Edits to a nanobody against the molybdopterin synthase sulfur carrier subunit

The starting design was a 121-residue nanobody modelled with one of its loops along a strand of the target, the molybdopterin synthase sulfur carrier subunit from Pseudomonadota. All structures and outcomes here were computed, and none was measured.

Target sequence: MAKVVFTSGFARRYTGGVREFEVEAKNLRGVLKAMDALFPGLGAHLEEETTVAINGEYHETGYFQPVPPGAEVFFIPRIEGG

Starting nanobody: QVQLQESGGGLVQAGGSLRLSCTYSGQLSNTLVLGWFRQAPGKERETVATILVDSGSAQYADAVKGRFTISRDNAKDTVYLEMNSLKPEDTAVYYCASIDRYRISADPSNWGQGTQVTVSS

Predicted complex (target, then binder):
């Protein structure tokens, strides 16, 4: 299980204000698919409008970036995509 | 466990309307969203619309935005999908489903049996 976290502003726009989610996924693609199942279209917004920090390390990598069990996955709006 | 049952599907001409209903039983204490999903033949299941149990905030797939409305009547333990301006592309089996707040994944936690919606041209 991973803890997925959004900023307050992103959550107000896309998740009804809910900032934190307990997600069962092994990699970033699994996280994006889970978010898209929960909030349709959210996966695309995450890809296009955010960067990701996994356990405090920023990643520019694609969908296969591993998400270890217990990881914190923080999606941060890009300046021009936010 | 939340148990879900859909009704209201059928055959309708393009441009027509249908309202799907989903009755649920059991406690929603662990439930983050109730939603409608659909699966057309040969395609992957997709989320159509979800509603947060606690706040009532709704989200929609782009393909249905402006045409479909999800709503909830807590007194009747029922979730609805009002479908207007239907297109042949909306033809699918529609499922009511719930996603638990503790185990979010690409697959919903509980599913109904599904109801067929067929939109003829």
């Amino acid at each position: 299980m991973a803890k997925v976290v959004f900023t307050s502003g992103f959550a107000r726009r896309y998740t009804g204000g809910v900032r934190e989610f307990e997600v069962e996924a092994k990699n970033l693609r699994g996280v994006l698919k889970a978010m898209d199942a929960l909030f349709p279209g959210l996966g695309a917004h995450l890809e296009e409008e955010t960067t990701v920090a996994i356990n405090g390390e920023y990643h520019e990598t694609g969908y296969f970036q591993p998400v270890p069990p217990g990881a914190e996955v923080f999606f941060i709006p890009r300046i021009e995509g936010g | 466990q939340v148990q879900l049952q859909e009704s209201g599907g059928g055959l309708v001409q393009a441009g027509g309307s249908l309202r799907l209903s989903c009755t649920y039983s059991g406690q929603l204490s662990n439930t983050l969203v109730l939603g409608w999903f659909r699966q057309a033949p040969g395609k992957e299941r997709e989320t159509v619309a979800t509603i947060l149990v606690d706040s009532g905030s709704a989200q929609y797939a782009d393909a249905v935005k402006g045409r479909f409305t999800i709503s909830r009547d807590n007194a009747k333990d029922t979730v609805y999908l009002e479908m207007n301006s239907l297109k042949p592309e909306d033809t699918a089996v529609y499922y009511c489903a719930s996603i638990d707040r503790y185990r979010i994944s690409a697959d919903p936690s509980n599913w109904g049996q599904g109801t067929q919606v067929t939109v003829s041209s």

Residues are numbered sequentially along each chain, without an antibody scheme. In CDR3, Ile104 made backbone hydrogen bonds with target Glu22 and Glu24 and nestled among target Phe21, Val23 and Leu38. Nearby, binder Arg103 formed a salt bridge with target Glu24, and binder Ala106 lay against target Lys33.

Binder Leu32, Val33 and Ile99 also gathered around target Leu38, while binder Thr47 and Thr50 hydrogen-bonded to the backbone of target Ala37 and Leu38, at the end of a helix. From CDR2, Leu52 and Gln59 met the loop holding target Phe39. Each variant was made from the best design so far, called the parent, and compared with it.

1. Introducing p.Ile104Thr and p.Ala106Glu into CDR3 gave a large decline in predicted binding. The variant could not be placed reliably on the target. Threonine put a smaller, polar group where isoleucine had met target Phe21, Val23 and Leu38, and glutamate added bulk and charge beside target Lys33. Either could have been responsible.

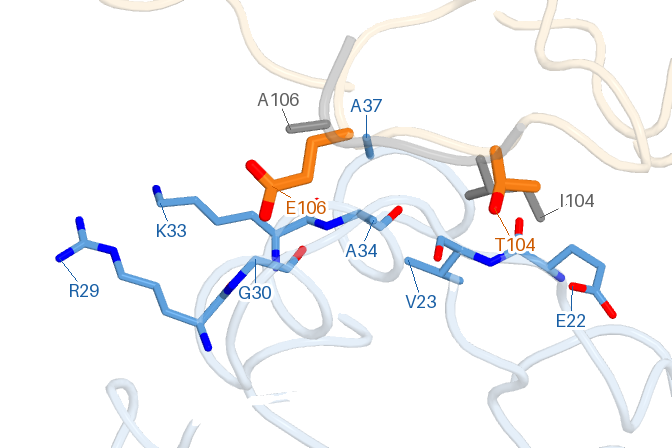
Edits p.Ile104Thr and p.Ala106Glu overlaid on the parent's pose near target Val23 and Lys33, with old side chains gray, new ones orange and target residues blue. The close-ups each come from a single predicted structure, whose polar contacts are dashed; the text follows the consensus of the predictions, so the two can differ.

2. As a variant of the parent, p.Ala106Asp was a far weaker predicted binder. No dependable pose emerged, although an acid might have seemed a natural partner for target Lys33. The alanine probably sat too close to the helix to be replaced by a larger, charged group that needs water around it.

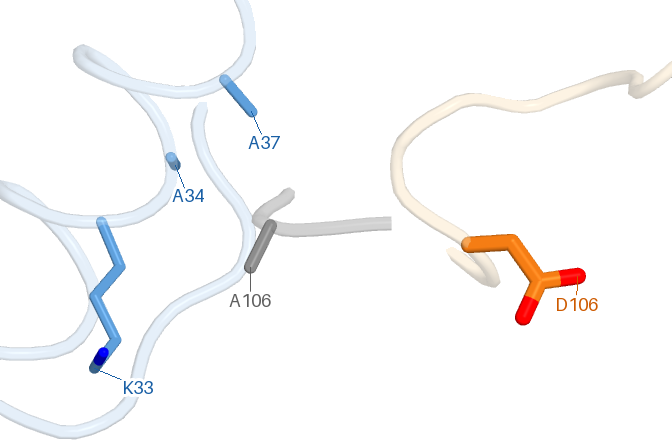
Edit p.Ala106Asp overlaid on the parent's pose, with target Lys33, Ala34 and Ala37.

3. Carrying p.Gln59Val in CDR2, the nanobody was predicted to bind more strongly than the parent. Valine touched target Phe39 and Pro40, as glutamine had, and a nonpolar side chain presumably suited those rings better than an amide. The gain came even though this model lacked binder Arg103's salt bridge. This variant became the parent.

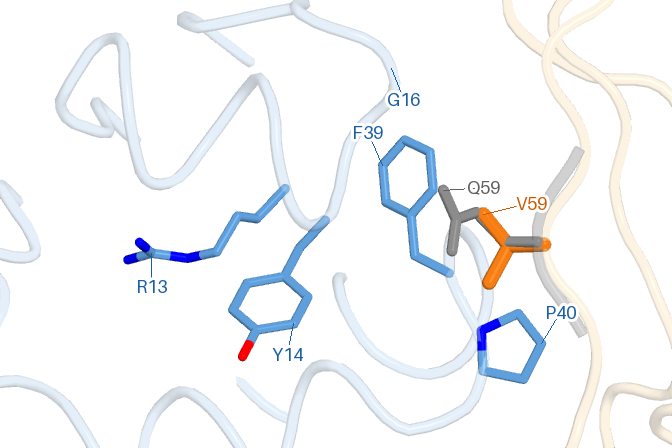
Edit p.Gln59Val, with target Tyr14, Phe39 and Pro40.

4. Introducing p.Ile99Tyr into CDR3 improved predicted binding. Both side chains lay against target Leu38, which the broad ring may have covered more fully. Binder Arg103 gained contact with target Met1, while binder Leu32 and Thr50 drew back from Leu38 and binder Ile104 lost some contact with target Glu22. The edit was carried forward alongside Val59.

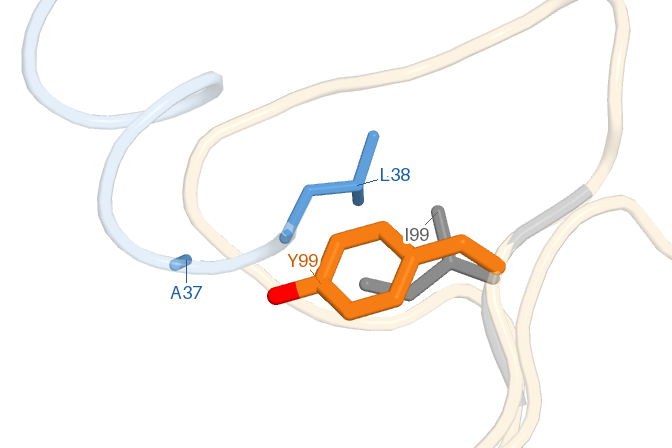
Edit p.Ile99Tyr, with target Ala37 and Leu38.

5. As a variant of the parent, the pair p.Ala58Thr and p.Tyr99Phe was a far weaker predicted binder. Position 58 in CDR2 made no lasting target contact in either form. Phe99, lacking tyrosine's hydroxyl, kept target Leu38 and added target Ala37. Binder Arg101 reached target Val18, Phe21 and Glu22, while binder Leu32 left Phe21. These contacts did not explain the drop or single out either edit.

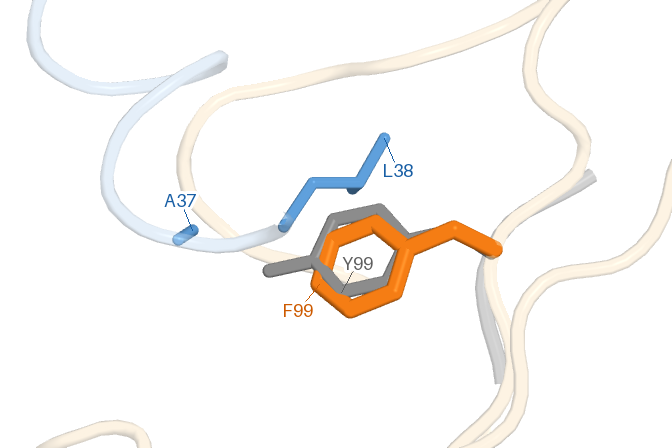
Edit p.Tyr99Phe, with target Ala37 and Leu38.

6. Carrying p.Ser105Arg in CDR3, the nanobody was predicted to bind about as well as the parent. Serine had only grazed target Glu24 and Ala34, whereas arginine lay along Glu24 and formed a salt bridge with it. An exposed ion pair competes with water, which may be why it brought no clear benefit. The parent was retained.

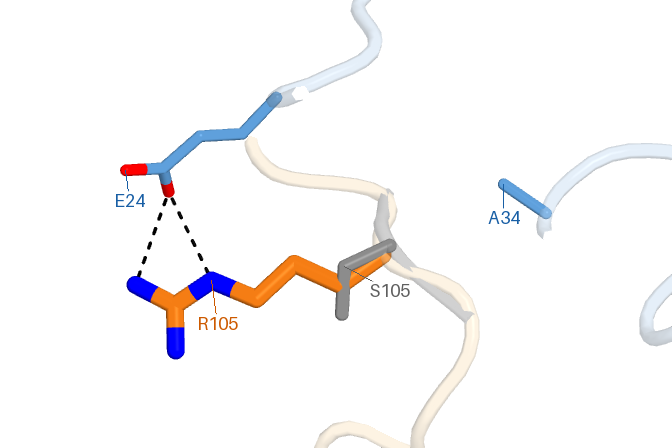
Edit p.Ser105Arg, with target Glu24 and Ala34.

7. Introducing p.Val33Ile into CDR1 caused a decline in predicted binding. Isoleucine pressed against target Leu38, which valine had only brushed in the parent. Binder Ser57 and Arg101 gained contacts, but binder Leu32, Thr47 and Ala106 lost their packing against target Phe21, Ala37 and Lys33, respectively. The extra carbon seemed to have nudged the nanobody out of its seat.

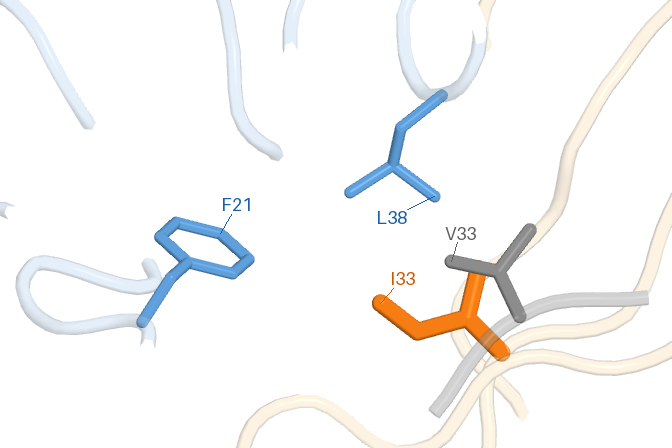
Edit p.Val33Ile, with target Phe21 and Leu38.

8. As a variant of the parent, the pair p.Tyr99Glu and p.Arg103Tyr was a much weaker predicted binder. Its placement on the target was uncertain. Glutamate brought a charge to the position facing hydrophobic target Leu38. Tyrosine removed the positive charge that, in this model of the parent, paired with target Glu24. Both were plausible costs, and they could not be separated.

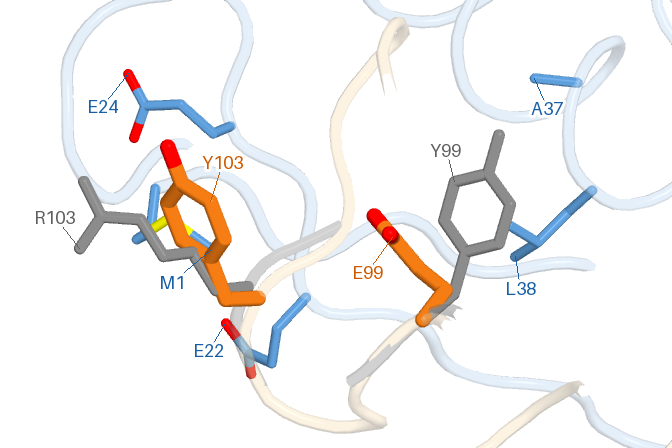
Edits p.Tyr99Glu and p.Arg103Tyr, with target Met1, Glu24 and Leu38.

9. Carrying p.Val59Gln and p.Ala106Gly, the nanobody was predicted to bind far more weakly than the parent. It had no trustworthy pose. The first edit undid the earlier gain beside target Phe39 and Pro40. The second removed the methyl group against target Lys33 and probably loosened CDR3. The starting design had docked with Gln59, so the reversal may not have been the whole cause.

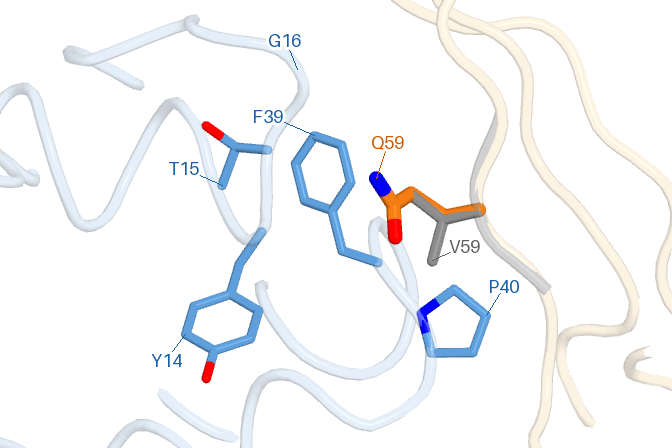
Edit p.Val59Gln, with target Tyr14, Phe39 and Pro40.

10. Introducing p.Arg101Asn and p.Ile104Val into CDR3 left predicted binding about the same. Position 101 only skimmed target Glu22 in either form. Val104 no longer reached target Phe21, but it kept target Val23 and Leu38 and the backbone bonds to target Glu22 and Glu24. Its branched, nonpolar shape apparently preserved what mattered. Neither edit was kept.

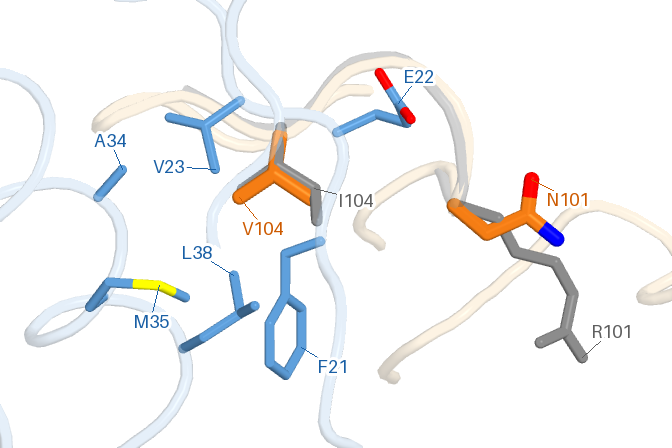
Edits p.Arg101Asn and p.Ile104Val, with target Phe21, Glu22, Val23 and Leu38.

11. As a variant of the parent, the pair p.Ile104Met and p.Ser105Arg was a far weaker predicted binder. No convincing complex was found. Arg105 alone had been tolerated in variant 6, which pointed to methionine or to the combination. Though hydrophobic, methionine is longer than isoleucine and lacks the beta branch that favors strand geometry, so it may have fitted poorly beside target Val23.

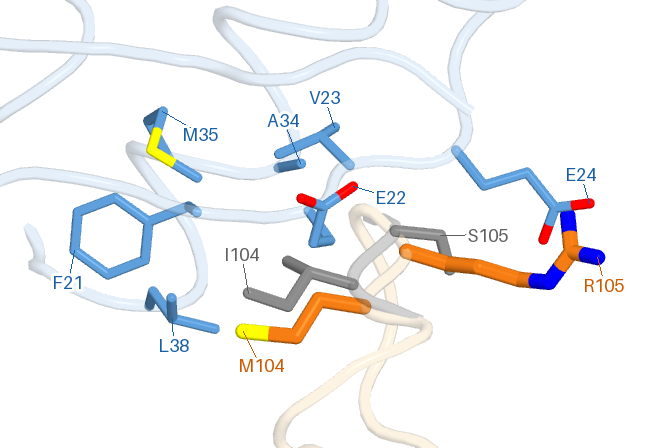
Edits p.Ile104Met and p.Ser105Arg overlaid on the parent's pose, with target Val23, Glu24 and Leu38.

12. Carrying p.Leu52Ser in CDR2, the nanobody was predicted to bind much more weakly than the parent. Leucine had spanned target Gly16, Val18 and Phe39, whereas the short, polar serine held no consistent contact. Uncovering this nonpolar patch was the likely cost, and added contact between binder Thr50 and target Leu38 did not make up for it.

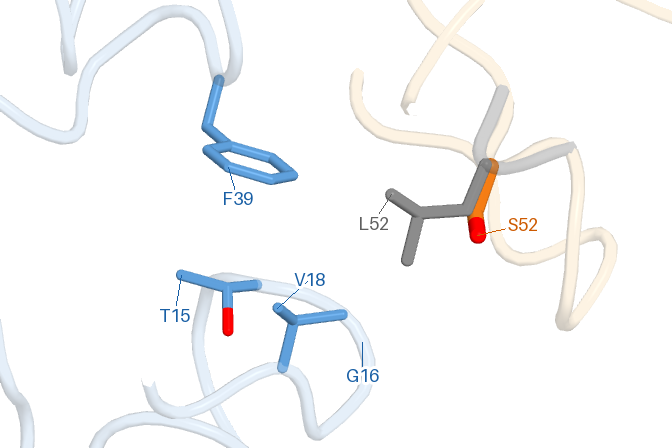
Edit p.Leu52Ser, with target Gly16, Val18 and Phe39.

13. Introducing p.Ser105Gly produced no real shift in predicted binding. Like serine, glycine made only glancing contact with target Glu24 and Ala34, suggesting that the serine side chain had contributed little. The parent stayed in place.

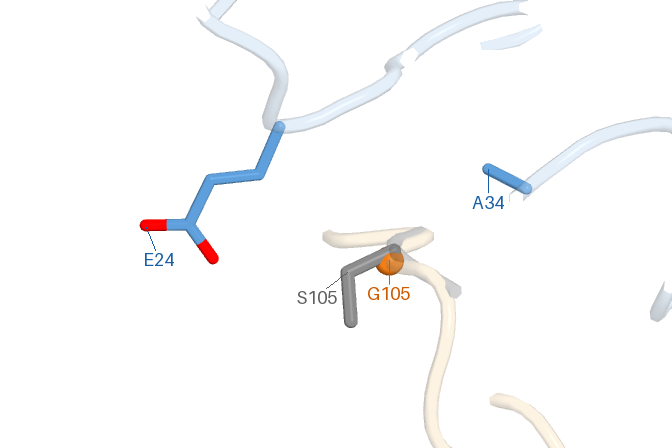
Edit p.Ser105Gly, with target Glu24 and Ala34.

14. As a variant of the parent, p.Ile104Lys was a far weaker predicted binder. The nanobody could no longer be positioned with confidence. Target Glu22 and Glu24 might have seemed to invite a positive charge, but isoleucine had hydrogen-bonded to them through the backbone. Its side chain faced target Phe21, Val23 and Leu38, where a long, charged lysine was probably costly to bury.

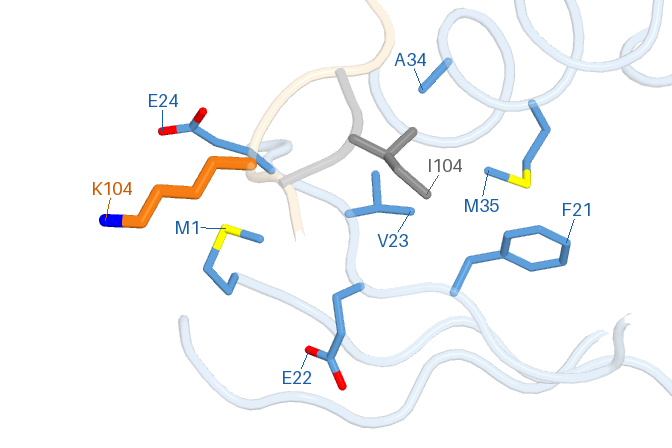
Edit p.Ile104Lys overlaid on the parent's pose, with target Phe21, Glu22, Val23 and Glu24.

15. Carrying p.Val59Phe and p.Ser105Arg, the nanobody was predicted to bind more strongly than the parent. Phe59 kept target Phe39, gave up Pro40 and extended to Thr15 and Gly16, while binder Leu52 lost that glycine. Arg105 again formed a salt bridge with target Glu24. Since Arg105 alone had been neutral, the ring's wider reach probably mattered, although Phe59 was not tried alone. Both edits passed into the new parent.

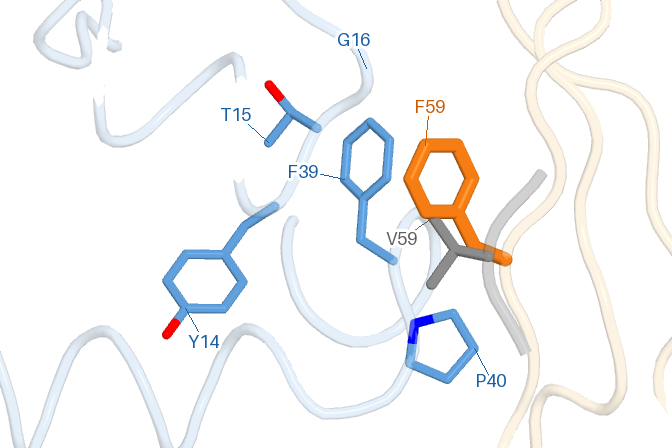
Edit p.Val59Phe, with target Thr15, Gly16, Phe39 and Pro40.

16. Introducing p.Leu32Trp in CDR1 and p.Arg105Asp in CDR3 gave a large decline in predicted binding. Tryptophan met target Phe21 as leucine had, but with much more bulk. Aspartate stayed against target Glu24, replacing a salt bridge with like charges, and binder Ile104 lost some contact with target Glu22. Crowding, repulsion or both could have been at work.

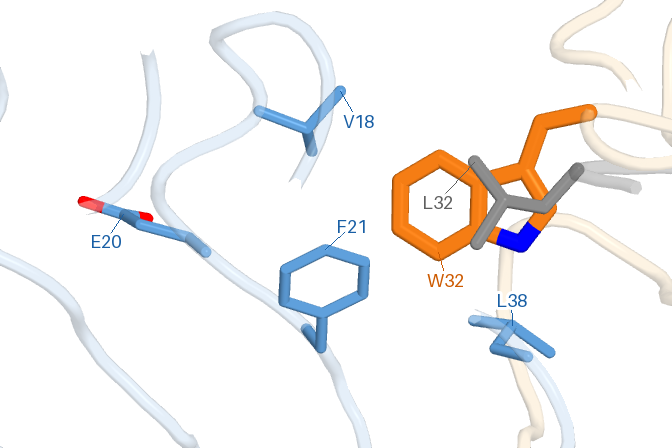
Edit p.Leu32Trp, with target Val18, Phe21 and Leu38.

17. As a variant of the parent, p.Tyr99Trp was about equally effective in predicted binding. The larger ring kept target Leu38 and reached target Ala37. Binder Tyr102 gained contact with target Glu22, and binder Arg103 added a backbone bond to it while losing packing against target Glu24. There was apparently room for tryptophan but no net benefit, so Tyr99 stayed.

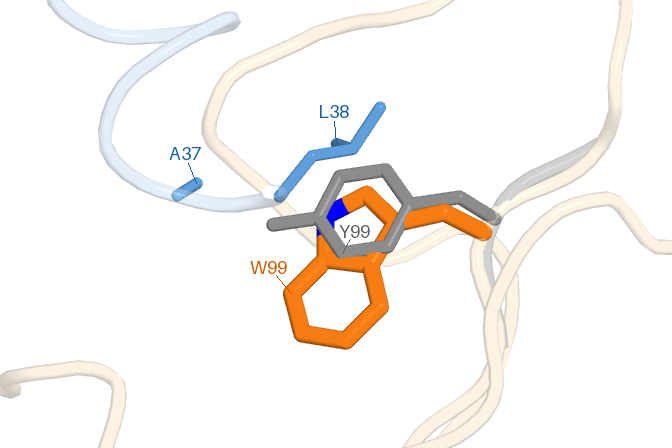
Edit p.Tyr99Trp, with target Ala37 and Leu38.

The best design was variant 15, which differed from the start by p.Gln59Phe, p.Ile99Tyr and p.Ser105Arg. Its predicted binding was far better than the starting design's, and its interface was modelled with confidence.

Final nanobody: QVQLQESGGGLVQAGGSLRLSCTYSGQLSNTLVLGWFRQAPGKERETVATILVDSGSAFYADAVKGRFTISRDNAKDTVYLEMNSLKPEDTAVYYCASYDRYRIRADPSNWGQGTQVTVSS

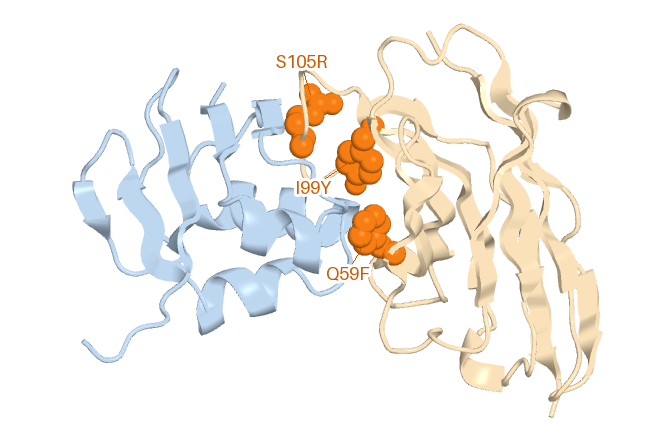
The final complex, with the target pale blue, the nanobody pale orange and the side chains that differed from the start as orange spheres.

Overall, the predictions favored close nonpolar cover of target Phe21, Val23, Leu38 and Phe39, held in place by backbone bonds to the target's strand and helix end. In the binder, they favored isoleucine at 104, with valine tolerated in one pair of edits, along with leucine at 52 and a hydrophobic residue at 59, best as phenylalanine alongside Arg105. Tyrosine or tryptophan suited position 99. Binder Thr47 and Thr50 kept their hydrogen bonds in the final design but were never varied. Arginines at 103 and 105 complemented target Glu24, though 105 also accepted serine or glycine.

The predictions argued against enlarging binder Val33, trading Leu52 for a small polar residue, and placing lysine at 104 or aspartate at 106, where alanine was the only residue to fare well. Acids at 99 or 105 and methionine at 104 also looked unfavorable, but each was seen only alongside a second edit.